# Recognition of a Thermus scotoductus NAD(P)-binding domain by a nanobody

The target is an NAD(P)-binding domain-containing protein from Thermus scotoductus, and the sequence used here may represent a single domain of it. The site is a largely hydrophobic patch of beta strands, bordered by helices and by loops that carry charged groups. Every structure and every effect on binding described here is computed, not measured.

Target sequence: MLGLIGLGRMGLSMAKRWRARSLPVVGYDPDLEAQARARKEGIRVASSLADLAGQLTSPKTFWLMVPAGAVDSVLEGLAPYLSPEDLVVDGGNSFYRESQRRGEALAQKGVGFVDVGVSGFPG

Starting nanobody (VHH) sequence: QVQLVESGGGLVQAEGSLRLSCLVSGDTSGILIMGWYRQAPGKQREFVARIQINGFIKYADSVRGRFTISKDNSKKTLYLQMGSLQPEDTAVYYCRLIGIGRYWGQGTQVTVSS

Predicted complex (target, then binder):
Amino acid sequence: MLGLIGLGRMGLSMAKRWRARSLPVVGYDPDLEAQARARKEGIRVASSLADLAGQLTSPKTFWLMVPAGAVDSVLEGLAPYLSPEDLVVDGGNSFYRESQRRGEALAQKGVGFVDVGVSGFPG
Amino acid sequence: QVQLVESGGGLVQAEGSLRLSCLVSGDTSGILIMGWYRQAPGKQREFVARIQINGFIKYADSVRGRFTISKDNSKKTLYLQMGSLQPEDTAVYYCRLIGIGRYWGQGTQVTVSS
Repeated sequence: MLGLIGLGRMGLSMAKRWRARSLPVVGYDPDLEAQARARKEGIRVASSLADLAGQLTSPKTFWLMVPAGAVDSVLEGLAPYLSPEDLVVDGGNSFYRESQRRGEALAQKGVGFVDVGVSGFPG
Repeated sequence: QVQLVESGGGLVQAEGSLRLSCLVSGDTSGILIMGWYRQAPGKQREFVARIQINGFIKYADSVRGRFTISKDNSKKTLYLQMGSLQPEDTAVYYCRLIGIGRYWGQGTQVTVSS
């Protein structure tokens, strides 16, 4: 079970692709209209970050599909739900030095952080 | 499915060197972090080194400056070059891959004699 945060155009497209490959995913977005659109497309959507975290099996994986400027705010909101061995993936092409800073901060809590924007992952 | 096979362990004198290899087979799409852990007798498994798909590398403080992690994508192999080995480095060394899936290797024994 993967957590997907950010249900805008790109995030919703990603969630639909994962569902089509039978990869279990739960989405979340603070925008209620984005939540409603995702649910209409058949995407499982959590009502809050707490609800999202509660639906994931430890160690948890959170995949962020949010604008680069929103990443720090999302990480702050996730902080209470992050445990050692959890992984946060930034799919939104953040600036390299910001990704390094975020990775170092999370590593102090035993949490992994990976920015996949440069590599274009997943494909 | 992903399989990990470590090799290169053995007995070595203090101050010596070894190179560990981790051969990766299967579908590696979705792997984001590749790393090494170790477990000494009677101790918990501990982090040694990792390399992320974006190029970021981290070492445990106890091995910084002595160990070097690297990879060869064409051979699907992760390496750990271990130098200036000490008896405290004696452990079973494990390869680990993390991404959409999470995988451990079977381990390879490294023994450093004084």

Residues are numbered sequentially along each chain, not by an antibody scheme. The binder's three recognition loops divide the site between them. In CDR1, Leu32 and Ile33 lie on the target's strands. In CDR2, Gln52 and Asn54 form hydrogen bonds to the target's backbone, Ile53 meets target Ser119, and Phe56 rests on a helix. In CDR3, Arg102 reaches the bordering loops. Each design is made from, and compared with, the best one so far, called the template.

Design 1. The binder takes methionine in place of Leu32 and isoleucine in place of Arg102. The leucine lies against target Trp63, Val89 and Val114, while the arginine rests on target Pro59 and hydrogen-bonds to Thr61 and the backbone of Lys60 and Glu85. With both mutations, predicted binding comes out far weaker than for the template. No reliable complex emerges. Isoleucine cannot supply arginine's side-chain hydrogen bonds, but either mutation could be responsible.

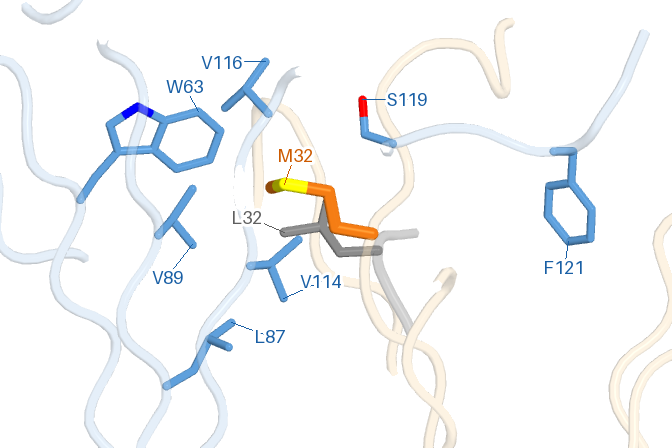
Methionine (orange) in place of Leu32 (gray), with target residues in blue, including Trp63, Val89 and Val114. In every panel, a dashed line is a polar contact in that particular model; a bond that most other predictions lack is treated as absent in the text.

Design 2. Leucine stands in place of Arg96, a CDR3 residue that only grazes target Glu85. Predicted binding after this mutation is sharply reduced, and the binder's position becomes uncertain. So slight a contact hardly explains the loss, though the arginine may offer longer-range attraction or support its own loop.

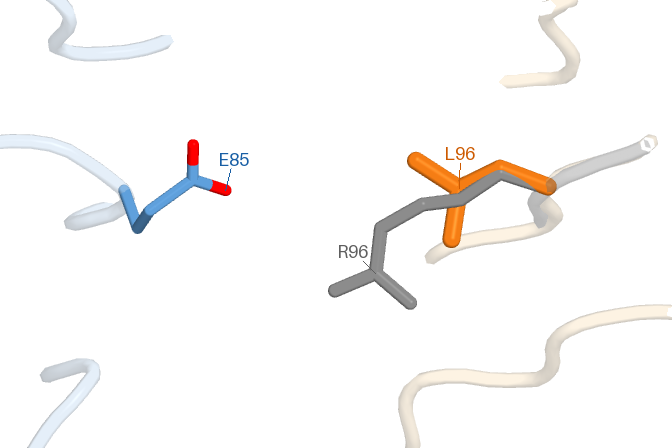
Leucine in place of Arg96, overlaid on the template's pose beside target Glu85.

Design 3. The sole mutation is serine in place of Arg102, the binder's link to target Pro59, Lys60, Thr61 and Glu85. This variant is expected to bind far less tightly than the template. It cannot be placed with confidence. Serine is probably too short to bridge two target loops as arginine does, and losing the arginine might also suffice to explain design 1.

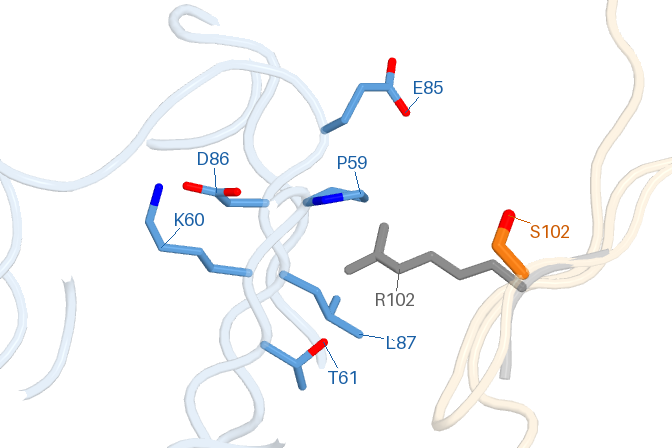
Serine in place of Arg102, overlaid on the template's pose near target Pro59, Lys60, Thr61 and Glu85.

Design 4. CDR2 receives leucine in place of Asn54 and serine in place of Phe56. The asparagine bonds to the backbone of target Asp115, and the phenyl ring covers target Tyr96, Ser99 and Gln100. According to the prediction, the pair makes the binder worse at holding the target. The new contacts are uncertain. A polar group and an aromatic surface disappear together, so their shares in the loss cannot be separated.

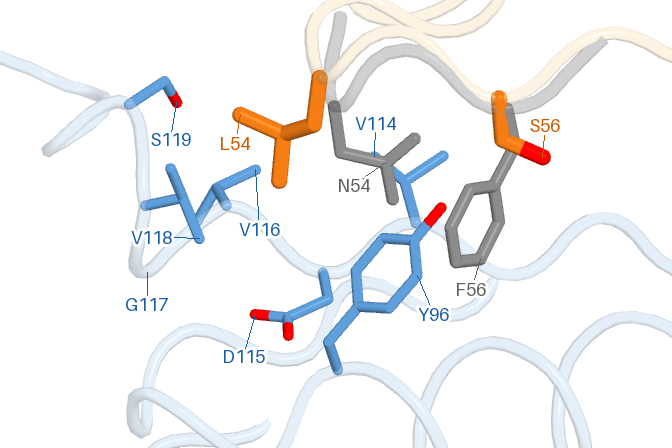
Leucine in place of Asn54 and serine in place of Phe56, overlaid on the template's pose near target Tyr96, Val114 and Asp115.

Design 5. Histidine appears in place of Gln52, which hydrogen-bonds to the backbone of target Phe113 and leans on Val114. Our model estimates that this greatly diminishes binding, and it settles on no dependable arrangement. Histidine can form hydrogen bonds too, but its rigid ring may not match the reach and direction of glutamine's amide.

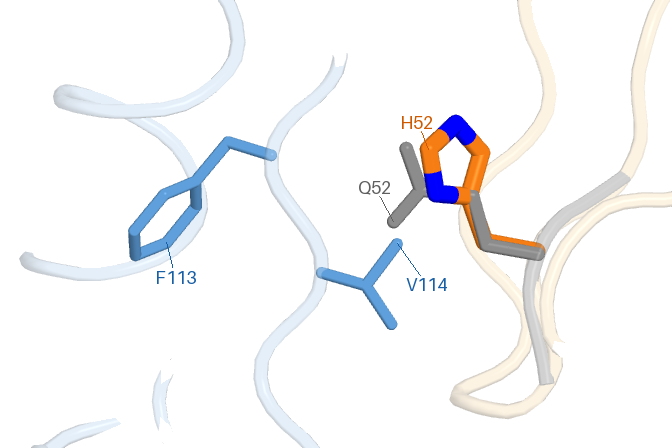
Histidine in place of Gln52, overlaid on the template's pose beside target Phe113 and Val114.

Design 6. CDR3 takes proline in place of Gly99, which lightly brushes target Thr61 and Leu87. With proline, computed binding comes out much weaker than for the template. The complex is poorly defined. Glycine permits backbone angles that proline forbids, so the loop may lose a shape it needs.

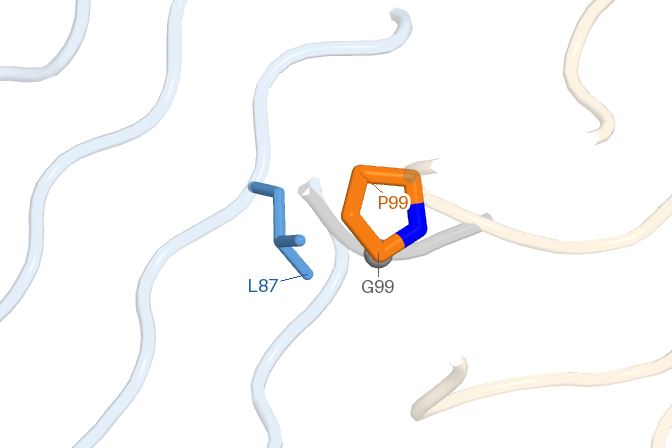
Proline in place of Gly99, overlaid on the template's pose near target Leu87.

Design 7. CDR1 carries phenylalanine in place of Ile31, a residue in marginal contact with target Phe121. Modelled binding after this mutation is reduced. No trustworthy placement results, and the original contact offers little explanation.

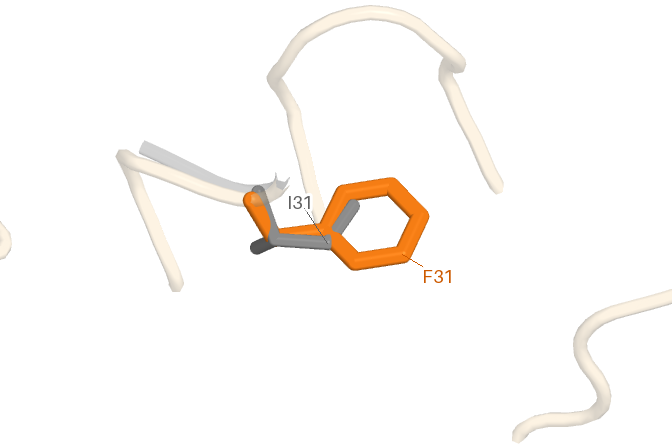
Phenylalanine in place of Ile31, overlaid on the template's pose, with no target residue near enough to draw.

Design 8. Leucine stands in place of Gln52, the binder's partner for target Val114 and the backbone of Phe113. The leucine variant is predicted to bind far less tightly than the template. Its orientation on the target is unresolved. Leucine offers hydrocarbon surface but no side-chain hydrogen bond, and together with design 5 this suggests that both the polarity and the geometry of glutamine matter.

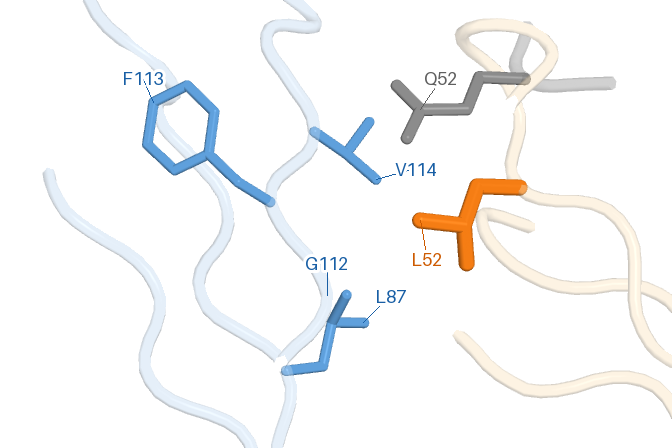
Leucine in place of Gln52, with target Leu87, Gly112, Phe113 and Val114.

Design 9. The binder has tyrosine in place of Phe56, whose ring lies on target Tyr96, Ser99 and Gln100. According to the prediction, this makes the binder about as good as before at holding the target. The tyrosine keeps no consistent contact, so the contacts do not explain the tolerance. The template retains phenylalanine.

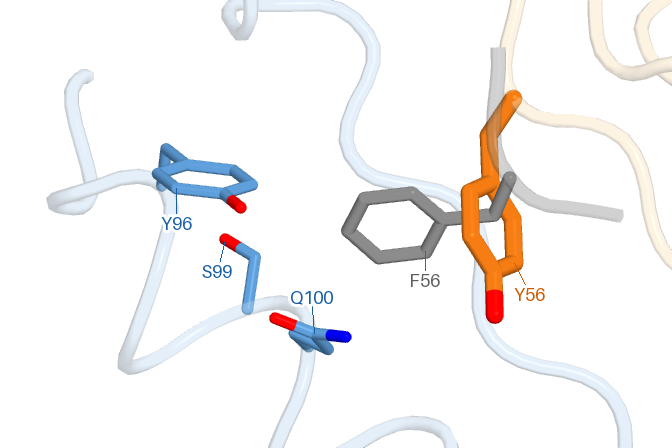
Tyrosine in place of Phe56, with target Tyr96, Ser99 and Gln100.

Design 10. Valine appears in place of Leu32, which sits on target Trp63, Val89 and Val114. Our model estimates that this boosts binding, and the design becomes the template. Valine keeps those partners and adds target Val116, while binder Ile100 gains contact with target Trp18 and Trp63. The shorter side chain may let the binder settle closer, bringing CDR3 onto the hydrophobic surface as well.

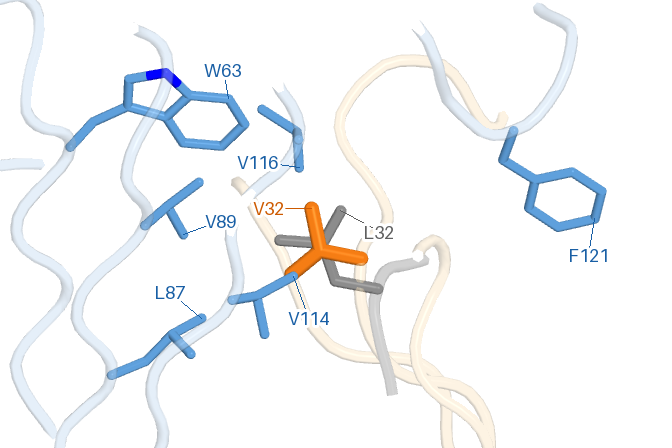
Valine in place of Leu32, with target Trp63, Val89, Val114 and Val116.

Design 11. The binder takes tyrosine in place of Lys58, which has no persistent target contact, and lysine in place of Ile98, which just reaches target Leu87. With these mutations, predicted binding comes out stronger than for the template, and both are carried forward. Tyr58 lies on target Gly103 and Ala107, whose small size leaves room for a ring against the helix. Lys98 forms a salt bridge with target Glu85, which also gains a hydrogen bond from binder Tyr37. Binder Val32 and Ile33 pick up target Leu87, although Val32 leaves target Trp63 and Val89, and binder Ser29 loses a hydrogen bond to target Arg21. Both new side chains plausibly help, but this design isolates neither.

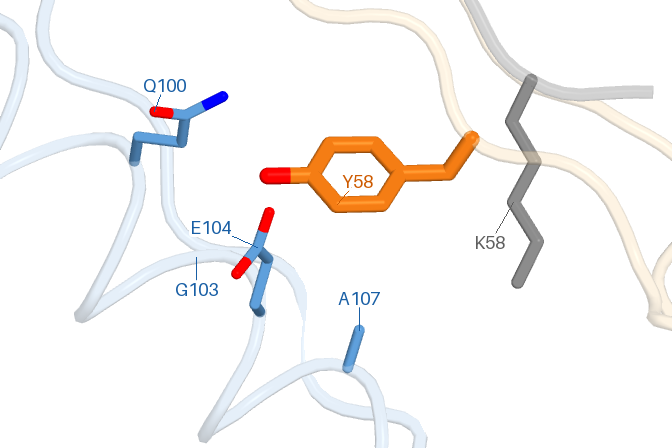
Tyrosine in place of Lys58, with target Gln100, Gly103, Glu104 and Ala107.

Design 12. Aspartate stands in place of Asn54, which in the current template only skims target Val114 and Asp115. Predicted binding after this mutation is improved, and the design becomes the template. Asp54 fits against both residues and restores the hydrogen bond to the backbone of target Asp115, while binder Ile33 loses target Leu87. An acid beside an acid seems unpromising, but the bonding partner is the main chain, and a carboxylate may accept a backbone hydrogen bond more firmly than an amide does.

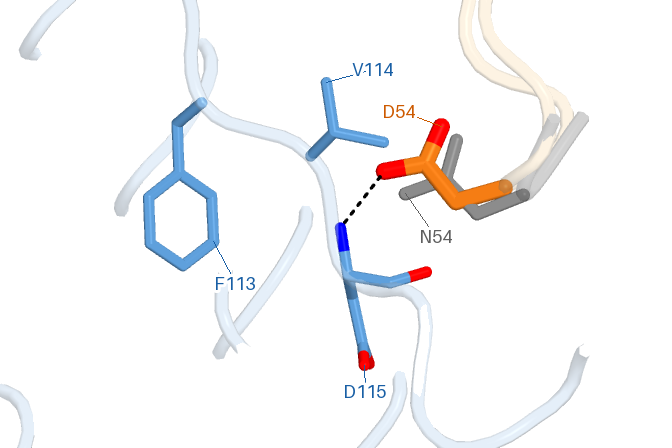
Aspartate in place of Asn54, with target Phe113, Val114 and Asp115.

Design 13. CDR1 receives aspartate in place of Gly30, which makes glancing contact with target Pro122. This variant is expected to bind much less tightly than the template. The aspartate finds no stable partner, though binder Arg96 gains a salt bridge with target Glu85. These contacts leave the loss unexplained; the loop may need glycine's flexibility or tolerate a charge poorly.

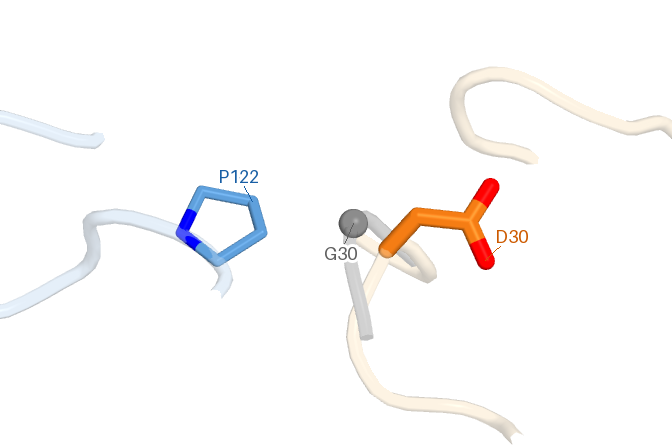
Aspartate in place of Gly30, with target Pro122.

Design 14. Methionine appears in place of Ile100, now nestled among target Leu2, Trp18, Leu23 and Trp63. According to the prediction, this makes the binder worse at holding the target. Methionine trades target Leu2 for Phe121 and keeps the others. Both side chains are hydrophobic, so the difference probably lies in shape, with branched isoleucine fitting better and giving up less freedom on binding.

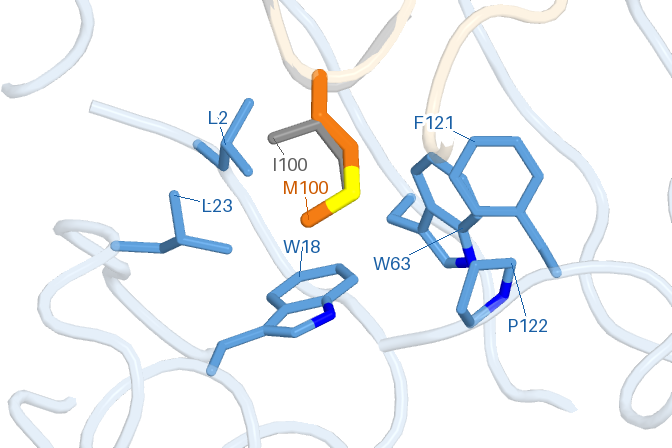
Methionine in place of Ile100, with target Leu2, Trp18, Leu23, Trp63 and Phe121.

Design 15. CDR2 takes asparagine in place of Ile53, which in this template rests on target Val116. Our model estimates that this greatly diminishes binding. Asparagine merely brushes target Val114, and binder Val32 loses target Leu87. A polar amide is probably a poor match for the valine surface, and the disturbance appears to spread to CDR1.

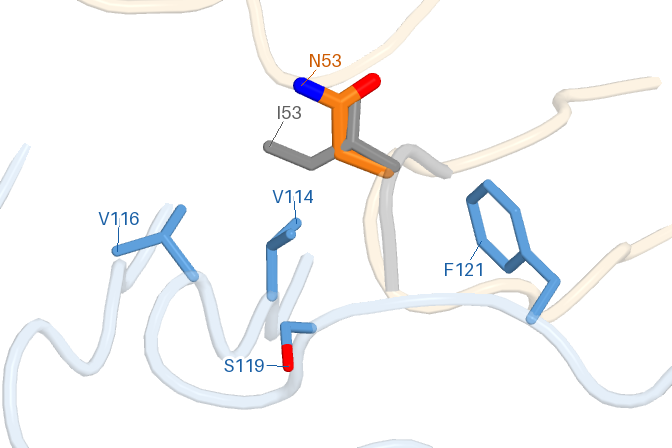
Asparagine in place of Ile53, with target Val114, Val116, Ser119 and Phe121.

Design 16. The binder has proline in place of Tyr58, the ring covering target Gly103 and Ala107. With proline, modelled binding comes out far weaker than for the template. Proline makes no lasting contact, and binder Phe56 shifts along the target helix from Tyr96, Ser99 and Gln100 to Gly103 and Glu104. The loss may reflect a distorted binder backbone as well as the missing ring.

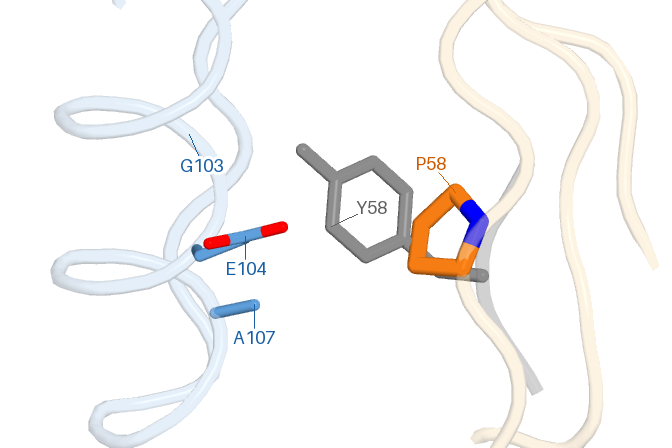
Proline in place of Tyr58, with target Gly103, Glu104 and Ala107.

Design 17. Alanine stands in place of Gly99, still in faint contact with target Thr61 and Leu87. Computed binding after this mutation is greatly reduced, with no well-defined complex. Since a single methyl group, like the proline of design 6, is poorly tolerated, the position probably requires glycine's backbone freedom or has no room for a side chain.

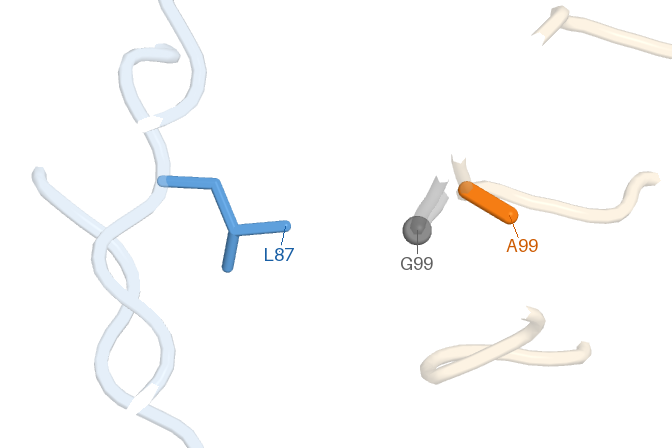
Alanine in place of Gly99, with target Leu87.

Design 18. Isoleucine returns in place of Lys98, the salt-bridge partner of target Glu85. This variant is predicted to bind less tightly than the template. Isoleucine only grazes target Leu87, and binder Val32 loses target Val116. Because Tyr58 remains, the reversal indicates that Lys98 makes a contribution of its own, most likely through the charge pair.

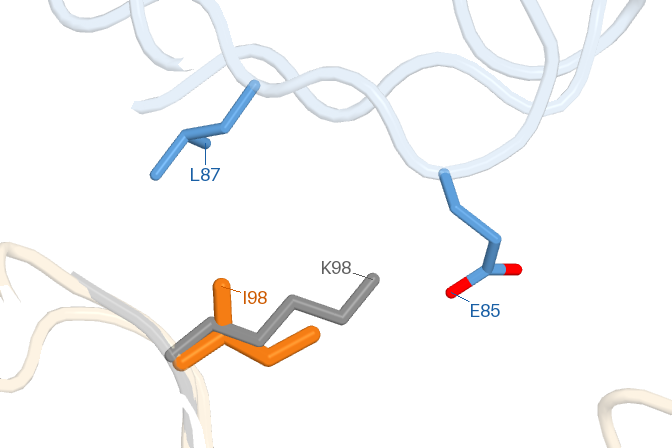
Isoleucine in place of Lys98, with target Glu85 and Leu87.

Design 19. CDR2 carries phenylalanine in place of Asp54, which lies against target Val114 and Asp115 and bonds to the latter's backbone. According to the prediction, this makes the binder far worse at holding the target. No credible binding geometry is found. The ring cannot replace the hydrogen bond and may be too bulky so near the target's main chain.

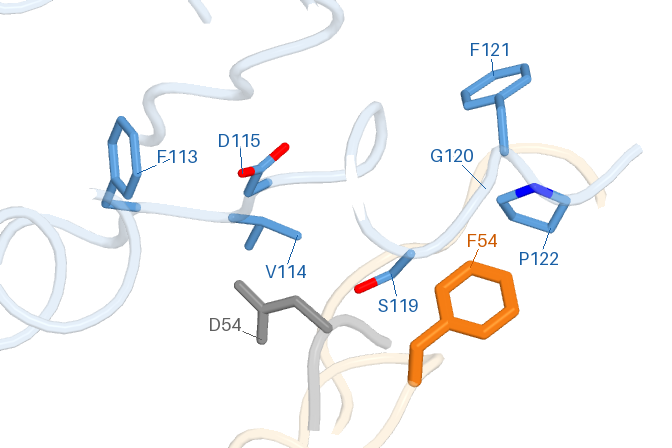
Phenylalanine in place of Asp54, with target Phe113, Val114, Asp115 and Ser119 through Pro122.

The best design overall is design 12, which is predicted to bind far better than the starting nanobody and has a confidently modelled interface. It carries valine in place of Leu32, aspartate in place of Asn54, tyrosine in place of Lys58 and lysine in place of Ile98.

Final sequence: QVQLVESGGGLVQAEGSLRLSCLVSGDTSGIVIMGWYRQAPGKQREFVARIQIDGFIYYADSVRGRFTISKDNSKKTLYLQMGSLQPEDTAVYYCRLKGIGRYWGQGTQVTVSS

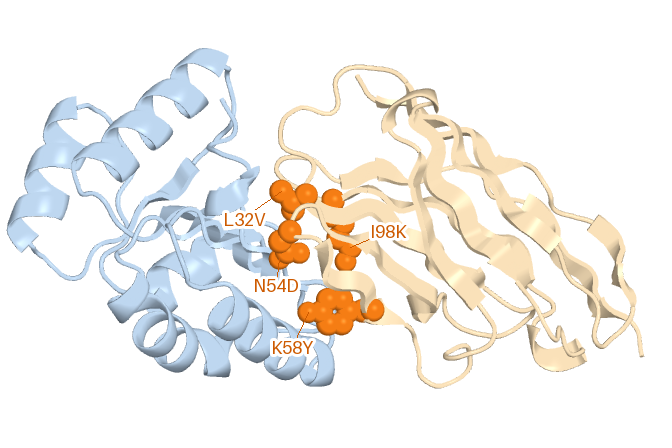
The whole final complex, with the target in pale blue, the binder in pale orange and the side chains that differ from the start as orange spheres.

Against this target, the predictions favor compact, branched hydrophobic side chains at the center of the interface. Binder Val32, Ile33 and Ile53 together cover target Leu87, Val114 and Val116, while binder Ile100 sits among target Leu2, Trp18, Leu23 and Trp63. Along the target helix from Tyr96 to Ala107, they favor aromatic rings on the binder: tyrosine at 58, and phenylalanine or, about equally, tyrosine at 56.

Around this center, they favor polar groups of the proper reach. Binder Gln52 and Asp54 engage the backbone of target Phe113 and Asp115. Binder Lys98 and the framework residue Tyr37 pair with target Glu85, and binder Arg102 spans the neighboring loops.

The predictions disfavor exchanging the binder's polar anchors at 52, 54 and 98 for hydrocarbon, putting histidine at 52, shortening Arg102, or introducing asparagine at 53, proline at 58 or methionine at 100. They also favor leaving binder Gly30, Ile31, Arg96 and Gly99 alone: these residues scarcely touch the target, yet every replacement tried weakens predicted binding.